Side-chain swaps in a minibinder against a Gulosibacter MarR family regulator

The target is a MarR family winged helix-turn-helix transcriptional regulator from Gulosibacter, possibly one domain of it.

Target sequence: MTDPHDHNRVAARLVMYGSRFATYARLRASEPRSVVALRILSLLQQLGPIRIGDIALRERLSQPAISTSVTKLEADGLVARESDPTDARATVVRLTEAGDAEIRAFRLRAGEAVRPALEQLDEDEWVTLARATDILERLTIDEPPHPHHH

Starting binder sequence: MKKMKEEILYVLSDYLSEEDVEELREKIENEEDLRILYEAIFEAAKKAGISENAFIFIADQLEDVVEGHANDADPIDILSEVIHEYFKQFQQ

Backbone model:
């Protein structure tokens, strides 16, 4: 059992088991799309239209990798490319109605896929996990991209 | 590609004997087809008799490795497809 006062160890384990749990959920849901494709859809749903360069920065992936993934998602009708009206050299990606429906459906399938494991928890564990999700939501909500003067 | 293959072999080293790691190294050393490469990896893991939890751990780590080396989406998408195909074997 990890010492809860060893904050560095707790943080490292949170990152490791968070990633592992997300992989577990995706595989149990039988989702064929890559983790990158799903993260792009989720980011677009949360933040609205985003430049490809900003997606690449947030995901810590190359712009070509993001651009290729966006191309595949666009071919499936889940996203659309648009020119940025403030910079014609920049491409903005937005979620389509079908893309929004697809990421919502994925979340429902993933939740159903992990539910049997979660139902094994006692009430105290449920309360603890529910609080953890509230904390994670607060810590990981991204601020929408926008210019800001100082 | 060569550095990615070494990182993959390192991930597998916790689950395969030294002999099996070297056999896998020889199989993938000159393989350029990513699907064939990933299939060889998961076939080796399957033959080692890994658990479902070990599979999930390996898959998660391989995605990190491949993402760190990818210059487009194809290596990542192909990996996801192979992972999906091999995970079905634990659901039967």
């Amino acid at each position: 059992m990890t010492d809860p006062h060893d904050h560095n160890r707790v943080a490292a384990r949170l990152v490791m088991y968070g990633s592992r749990f997300a992989t577990y959920a995706r595989l149990r849901a039988s989702e064929p799309r890559s983790v990158v494709a799903l993260r792009i859809l989720s980011l677009l749903q949360q933040l609205g239209p985003i430049r490809i360069g900003d997606i690449a920065l947030r995901e810590r992936l190359s712009q070509p990798a993001i651009s290729t993934s966006v191309t595949k998602l666009e071919a499936d009708g889940l996203v659309a490319r648009e020119s940025d009206p403030t910079d014609a050299r920049a491409t903005v990606v937005r979620l389509t109605e079908a893309g929004d429906a697809e990421i919502r459906a994925f979340r429902l399938r993933a939740g159903e896929a992990v539910r049997p494991a979660l139902e094994q928890l006692d009430e105290d564990e449920w309360v603890t996990l529910a609080r953890a999700t509230d904390i994670l939501e607060r810590l990981t909500i991204d601020e929408p991209p926008h210019p800001h003067h100082h | 590609m060569k550095k990615m293959k070494e990182e993959i072999l390192y991930v597998l080293s916790d689950y395969l004997s030294e002999e099996d790691v070297e056999e896998l190294r020889e199989k993938i050393e000159n393989e350029e087809d990513l699907r064939i490469l990933y299939e060889a990896i998961f076939e080796a893991a399957k033959k080692a008799g890994i658990s479902e939890n070990a599979f999930i751990f390996i898959a998660d780590q391989l995605e990190d490795v491949v993402e760190g080396h990818a210059n487009d989406a194809d290596p990542i998408d192909i990996l996801s497809e192979v992972i999906h195909e091999y995970f079905k074997q634990f659901q039967q």

All structures and binding effects here were computed, and only experiments could confirm them.

Variant 1. The starting binder, the first parent, received three swaps: F to R at position 57, A to V at 59 and H to Q at 84. F57 had rested against target R20 and H84 against target S30, while A59 had no lasting contact. The modelled complex seemed more tightly bound, and this variant became the parent. V59 reached target T23 and L27, and Q84 added a hydrogen bond to the target's E31 backbone. These gains may have outweighed placing R57 beside the like-charged target R20.

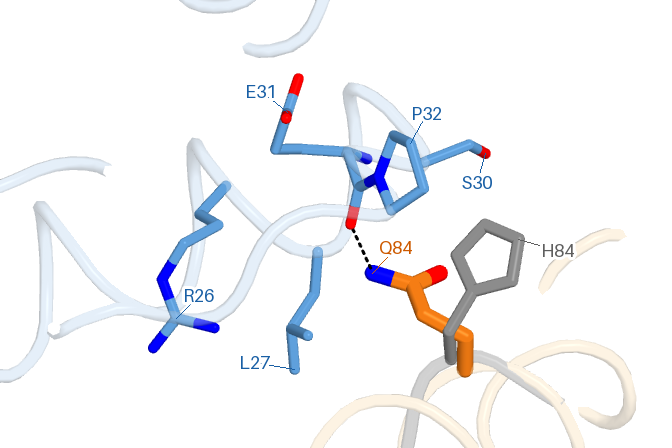
H to Q at binder position 84 near target S30 and E31, with the old side chain gray, the new one orange and target residues blue. These views use one predicted model apiece and draw its polar contacts as dashes; the discussion ignores those that don't recur across predictions.

Variant 2. The swaps were F to R at position 55, I to V at 56 and F to Q at 90. F55 had lain against target L27, I56 had met target T23 and Y24, and F90 had grazed target R28. Predicted binding shifted very unfavorably, and the parent stayed. No reliable pose emerged, though replacing an aromatic ring with a charge beside a leucine is a plausible cause.

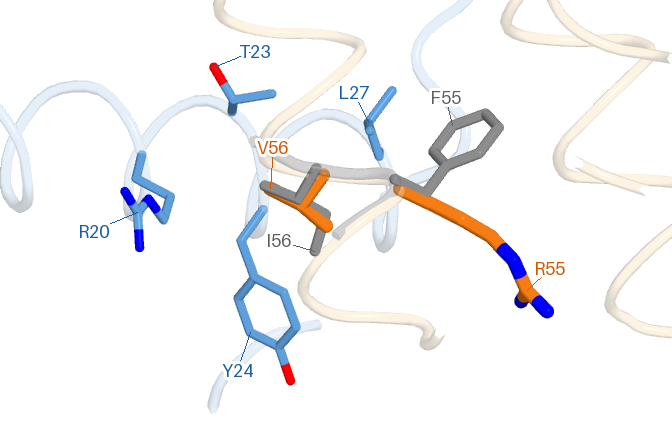
I to V at binder position 56 and F to R at 55, near target T23, Y24 and L27.

Variant 3. The binder was changed from E to D at position 67, D to N at 72 and D to F at 74. E67 had touched target V36 and L61 and paired with R39, D72 had contacted target T68, and D74 had paired with target K72. The predicted outcome was a steep decline, so nothing was kept. The binder could not be placed confidently, but losing D74's charge and shortening the reach toward target V36 and L61 may have contributed.

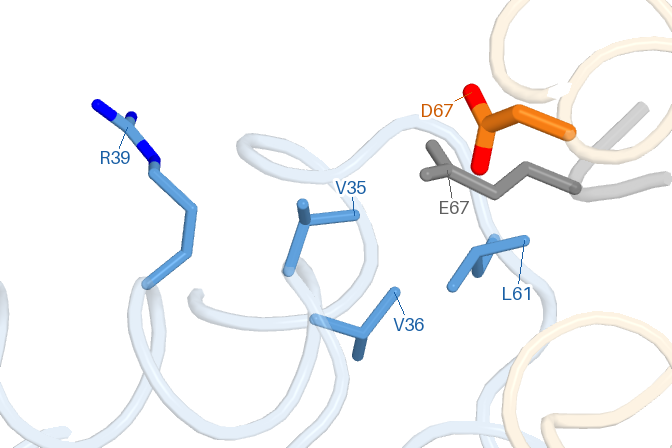
E to D at binder position 67, near target V36, R39 and L61.

Variant 4. Next came E to V at position 67, I to A at 76 and S to N at 80. E67 had held its salt bridge to target R39 beside V36 and L61, I76 had leaned on target V36, and S80 on target S34. The complex was predicted to hold together more tightly, making this the parent. V67 kept the nonpolar contacts without the salt bridge, and A76 only skimmed the surface. N80 hydrogen-bonded to the backbone of target E31 and P32, while binder A73 gained contact with target K72 and a backbone hydrogen bond to T68. Smaller side chains may have let the binder settle closer.

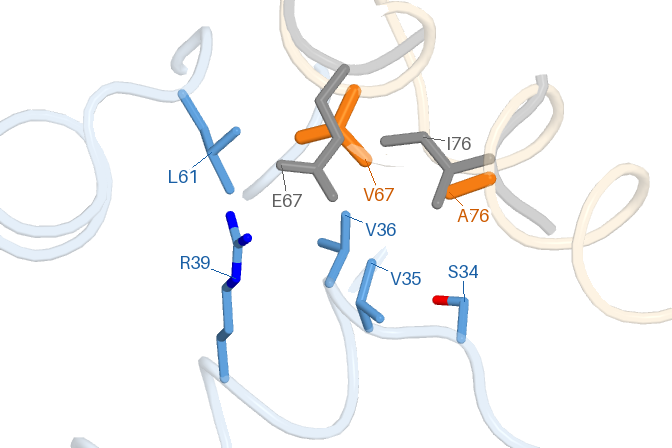
E to V at binder position 67 and I to A at 76, near target S34, V36, R39 and L61.

Variant 5. This variant combined I to L at position 28, V to E at 67 and N to E at 71. Binder I28 had no persistent target contact, V67 had covered target V36 and L61, and N71 had brushed target S62, P64 and A65. Computed binding moved unfavorably, and the parent remained. E67 regained target R39 but left L61, and binder A70 and A73 lost backbone hydrogen bonds to target S62 and T68. Close nonpolar packing may matter more here than a salt bridge.

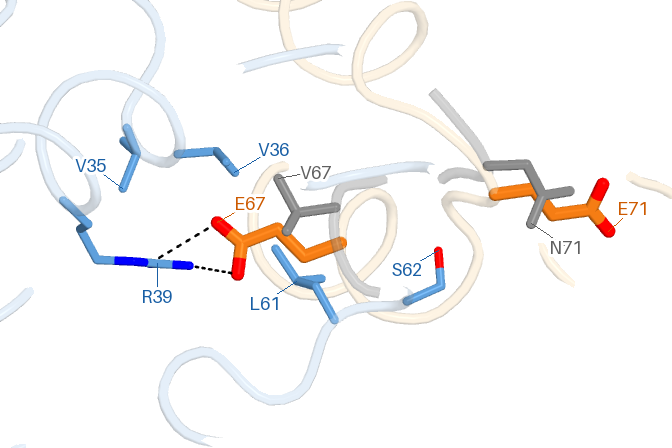
V to E at binder position 67 and N to E at 71, near target V36, R39, L61 and S62.

Variant 6. The swaps were I to V at position 56, D to S at 72 and F to Y at 87. I56 had touched target T23 and Y24, D72 target T68, and F87 target L27 and R28. The predicted result was an improvement, and all three were carried forward. V56 and Y87 kept the same partners and S72 made only light contact, so the contacts do not explain the gain. Valine at 56 was evidently tolerable, which points toward the other swaps in variant 2.

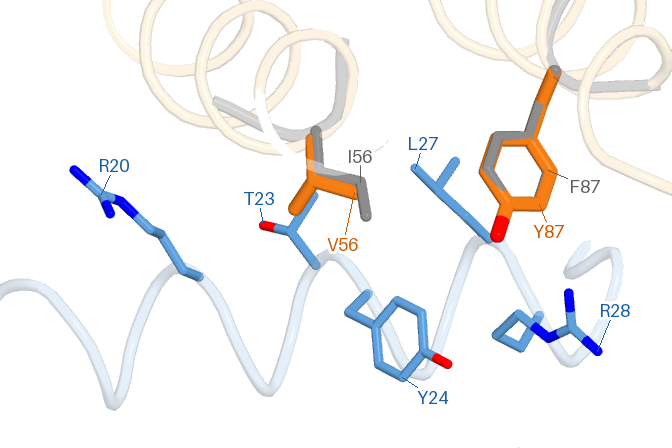
I to V at binder position 56 and F to Y at 87, near target T23, Y24, L27 and R28.

Variant 7. The parent received A to K at position 40, D to T at 60 and A to G at 73. A40 had no regular target contact, D60 had hydrogen-bonded to target S19 and T23, and A73 had nestled against target T68, S69 and K72. The modelled complex seemed far looser, and the swaps were dropped. K40 found no partner, T60 bonded only to target T23, and G73 scarcely met the surface. Losing both a hydrogen bond and alanine's snug methyl group probably hurt.

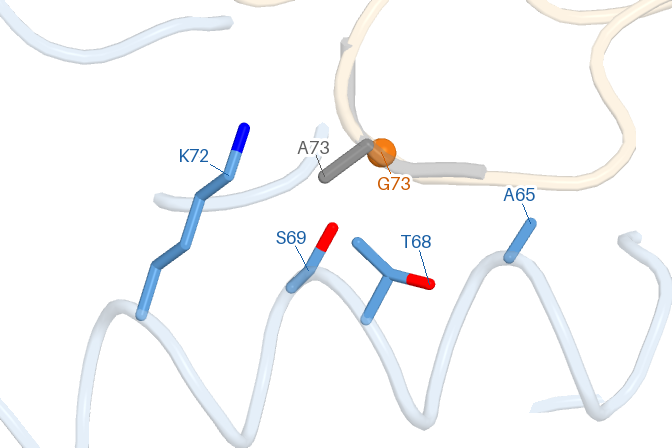
A to G at binder position 73, near target A65, T68, S69 and K72.

Variant 8. Here the swaps were S to E at position 72, D to S at 77 and F to Y at 90. S72 had skimmed target P64, A65 and T68, D77 had bonded to target S34 and paired with K72, and F90 had no stable contact. Predicted binding shifted sharply for the worse, leaving the parent in place. E72 made a backbone hydrogen bond to target T68, but S77 offered only a hydrogen bond to target K72, and binder A73 lost its packing. A neutral serine probably could not replace aspartate's dual role.

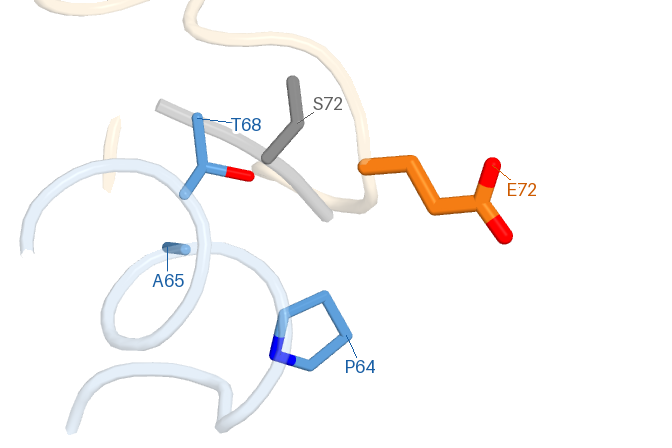
S to E at binder position 72, near target P64, A65 and T68.

Variant 9. The binder was changed from F to P at position 55, D to Q at 64 and N to A at 71. F55 had packed against target L27, D64 had paired with target R39, and N71 had lightly touched the region around target S62. The computed outcome was a large decline, and the parent stood. P55 left the target, Q64 lost the salt bridge, and binder Y87 lost target R28. Proline, which lacks a backbone NH, may also have disturbed its helix.

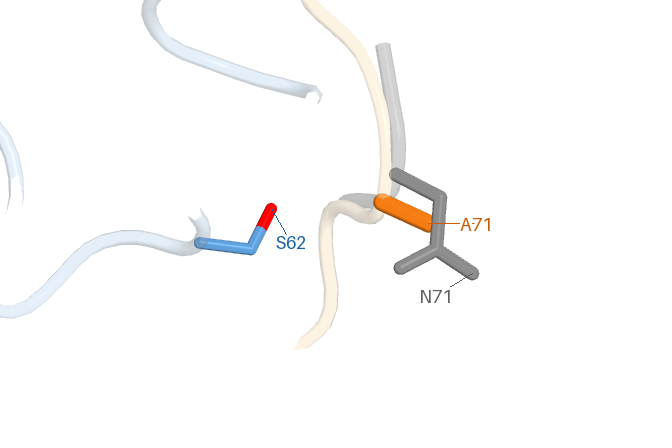
N to A at binder position 71, near target S62.

Variant 10. This variant carried E to K at position 52, V to L at 56 and N to D at 80. E52 had paired with target R28, V56 had sat against target T23 and Y24, and N80 had bonded to the backbone of target E31 and P32. The complex was predicted to be much more loosely bound and was set aside. Its pose was uncertain, but lysine would be expected to repel target R28, and aspartate cannot donate hydrogen bonds to backbone carbonyls as asparagine can.

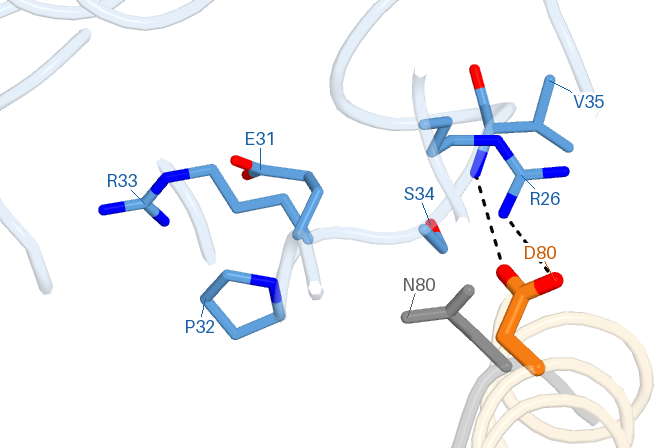
N to D at binder position 80, near target E31, P32, R33 and S34.

Variant 11. The swaps were E to A at position 63, A to V at 70 and A to Y at 73. E63 had paired with target R26 and touched V35, A70 had made a backbone hydrogen bond to target S62, and A73 had fitted against target T68, S69 and K72. Modelled binding took a strongly unfavorable turn, so the parent was retained. With no trustworthy pose, a lost salt bridge and crowding at the two alanine sites remain only possible reasons.

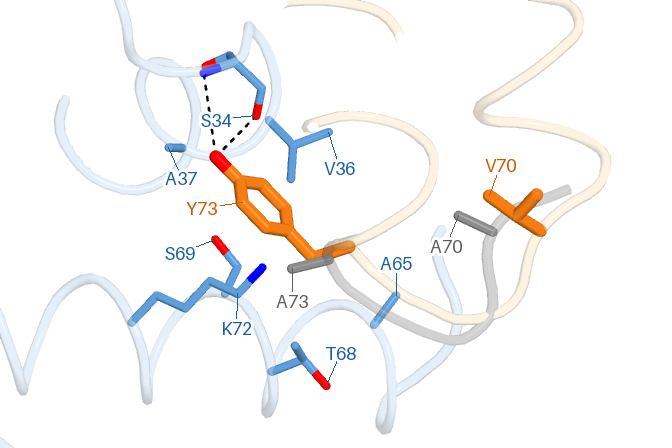
A to Y at binder position 73 and A to V at 70, near target A65, T68, S69 and K72.

Variant 12. Next were F to V at position 55, E to V at 63 and D to E at 64. F55 had covered target L27, while E63 and D64 had paired with target R26 and R39, respectively. The predicted outcome was a severe decline, and none was kept. Again the binder's placement was doubtful. Valine cannot pair with arginine, and two new valines, which favor helices only weakly, may have unsettled the binding helix.

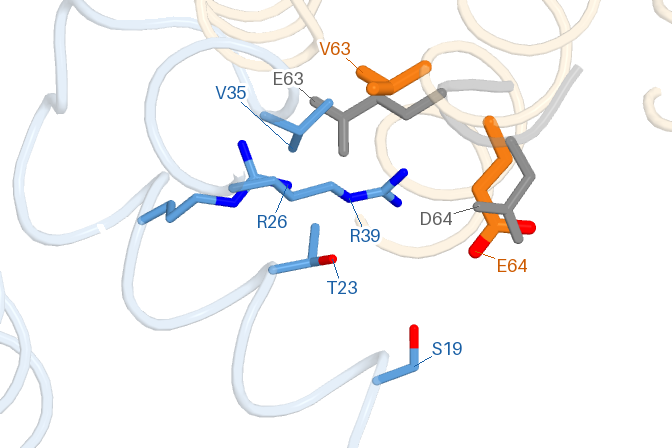
E to V at binder position 63 and D to E at 64, laid onto the parent's pose near target R26, V35 and R39.

Variant 13. The parent received D to A at position 64, N to R at 71 and D to M at 74. D64 and D74 had formed salt bridges with target R39 and K72, and N71 had grazed target S62, P64 and A65. The computed complex seemed looser, and the parent was unchanged. A64 and M74 had no lasting contacts, R71 stayed peripheral, and binder A73 lost target K72. Removing two acids that faced positive charges was the likely cost.

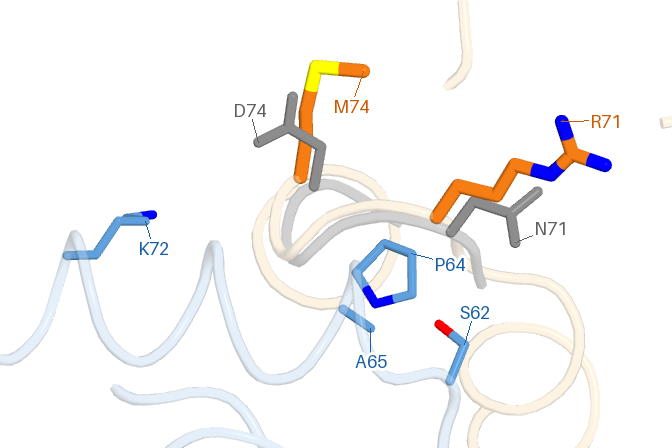
N to R at binder position 71 and D to M at 74, near target S62, P64, A65 and K72.

Variant 14. The swaps were V to I at position 56, A to G at 73 and A to D at 76. V56 had contacted target T23 and Y24, A73 target T68, S69 and K72, and A76 target V36. Predicted binding shifted unfavorably, and the swaps were discarded. I56 kept the same partners, and D76 added hydrogen bonds to target S34 and the V36 backbone. G73 again made only faint contact, suggesting that the new bonds did not offset the missing methyl group.

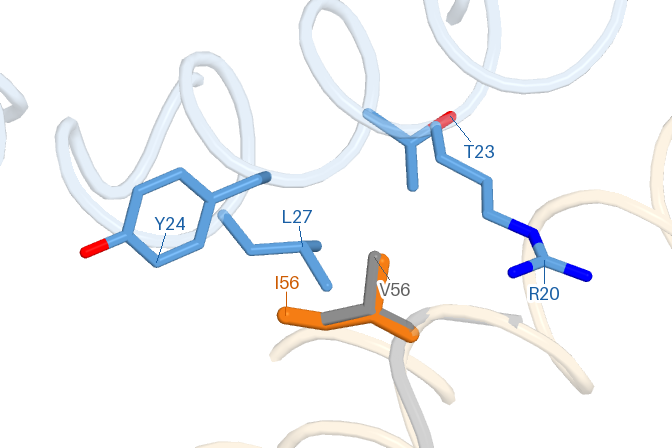
V to I at binder position 56, near target R20, T23, Y24 and L27.

Variant 15. The binder was changed from E to R at position 52, A to V at 73 and D to N at 74. E52 and D74 had paired with target R28 and K72, and A73 had lain against target T68, S69 and K72. The predicted outcome was a large decline, so the parent stayed. R52 lost contact, N74 made only a hydrogen bond to target K72, and V73 touched target A65 instead of K72. Binder V67 also lost target V36, hinting that added bulk displaced this region while two salt bridges disappeared.

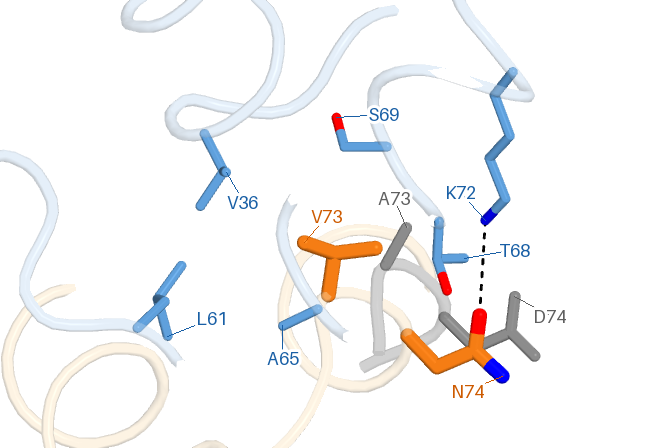
A to V at binder position 73 and D to N at 74, near target A65, T68, S69 and K72.

The best design was variant 6, which also carried the swaps from variants 1 and 4. It had a confidently modelled interface and was predicted to bind far better than the start.

Final binder sequence: MKKMKEEILYVLSDYLSEEDVEELREKIENEEDLRILYEAIFEAAKKAGISENAFVRIVDQLEDVVVGHANSADPADILNEVIQEYYKQFQQ

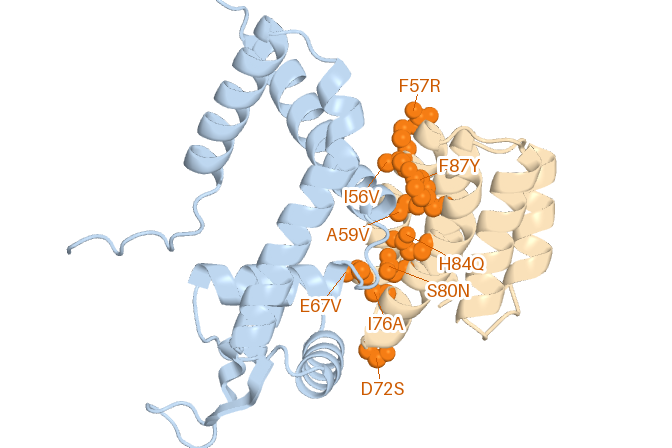
The final complex, with the target pale blue, the binder pale orange and side chains that differ from the start as orange spheres.

Because swaps always came in threes, lessons about single positions are inferences. The predictions favored an interface carried mainly by the binder's fourth and fifth helices, with acids facing the target's positive charges: E52 at target R28, E63 at R26, D64 at R39, and D74 and D77 at K72. They also favored hydrogen bonding from binder D60 to target S19 and T23, and from the amides N80 and Q84 to the target's backbone around E31.

For packing, the predictions favored aromatic binder residues at 55 and 87 against target L27, valines at 56 and 59 near target T23, and valine at 67 against target V36 and L61. Alanine suited the close approaches at binder positions 70, 73 and 76. The changes to avoid, by these predictions, were neutralizing or reversing the acids of the final interface, replacing F55, putting an acid at 67 or 80, and making position 73 either smaller or bulkier.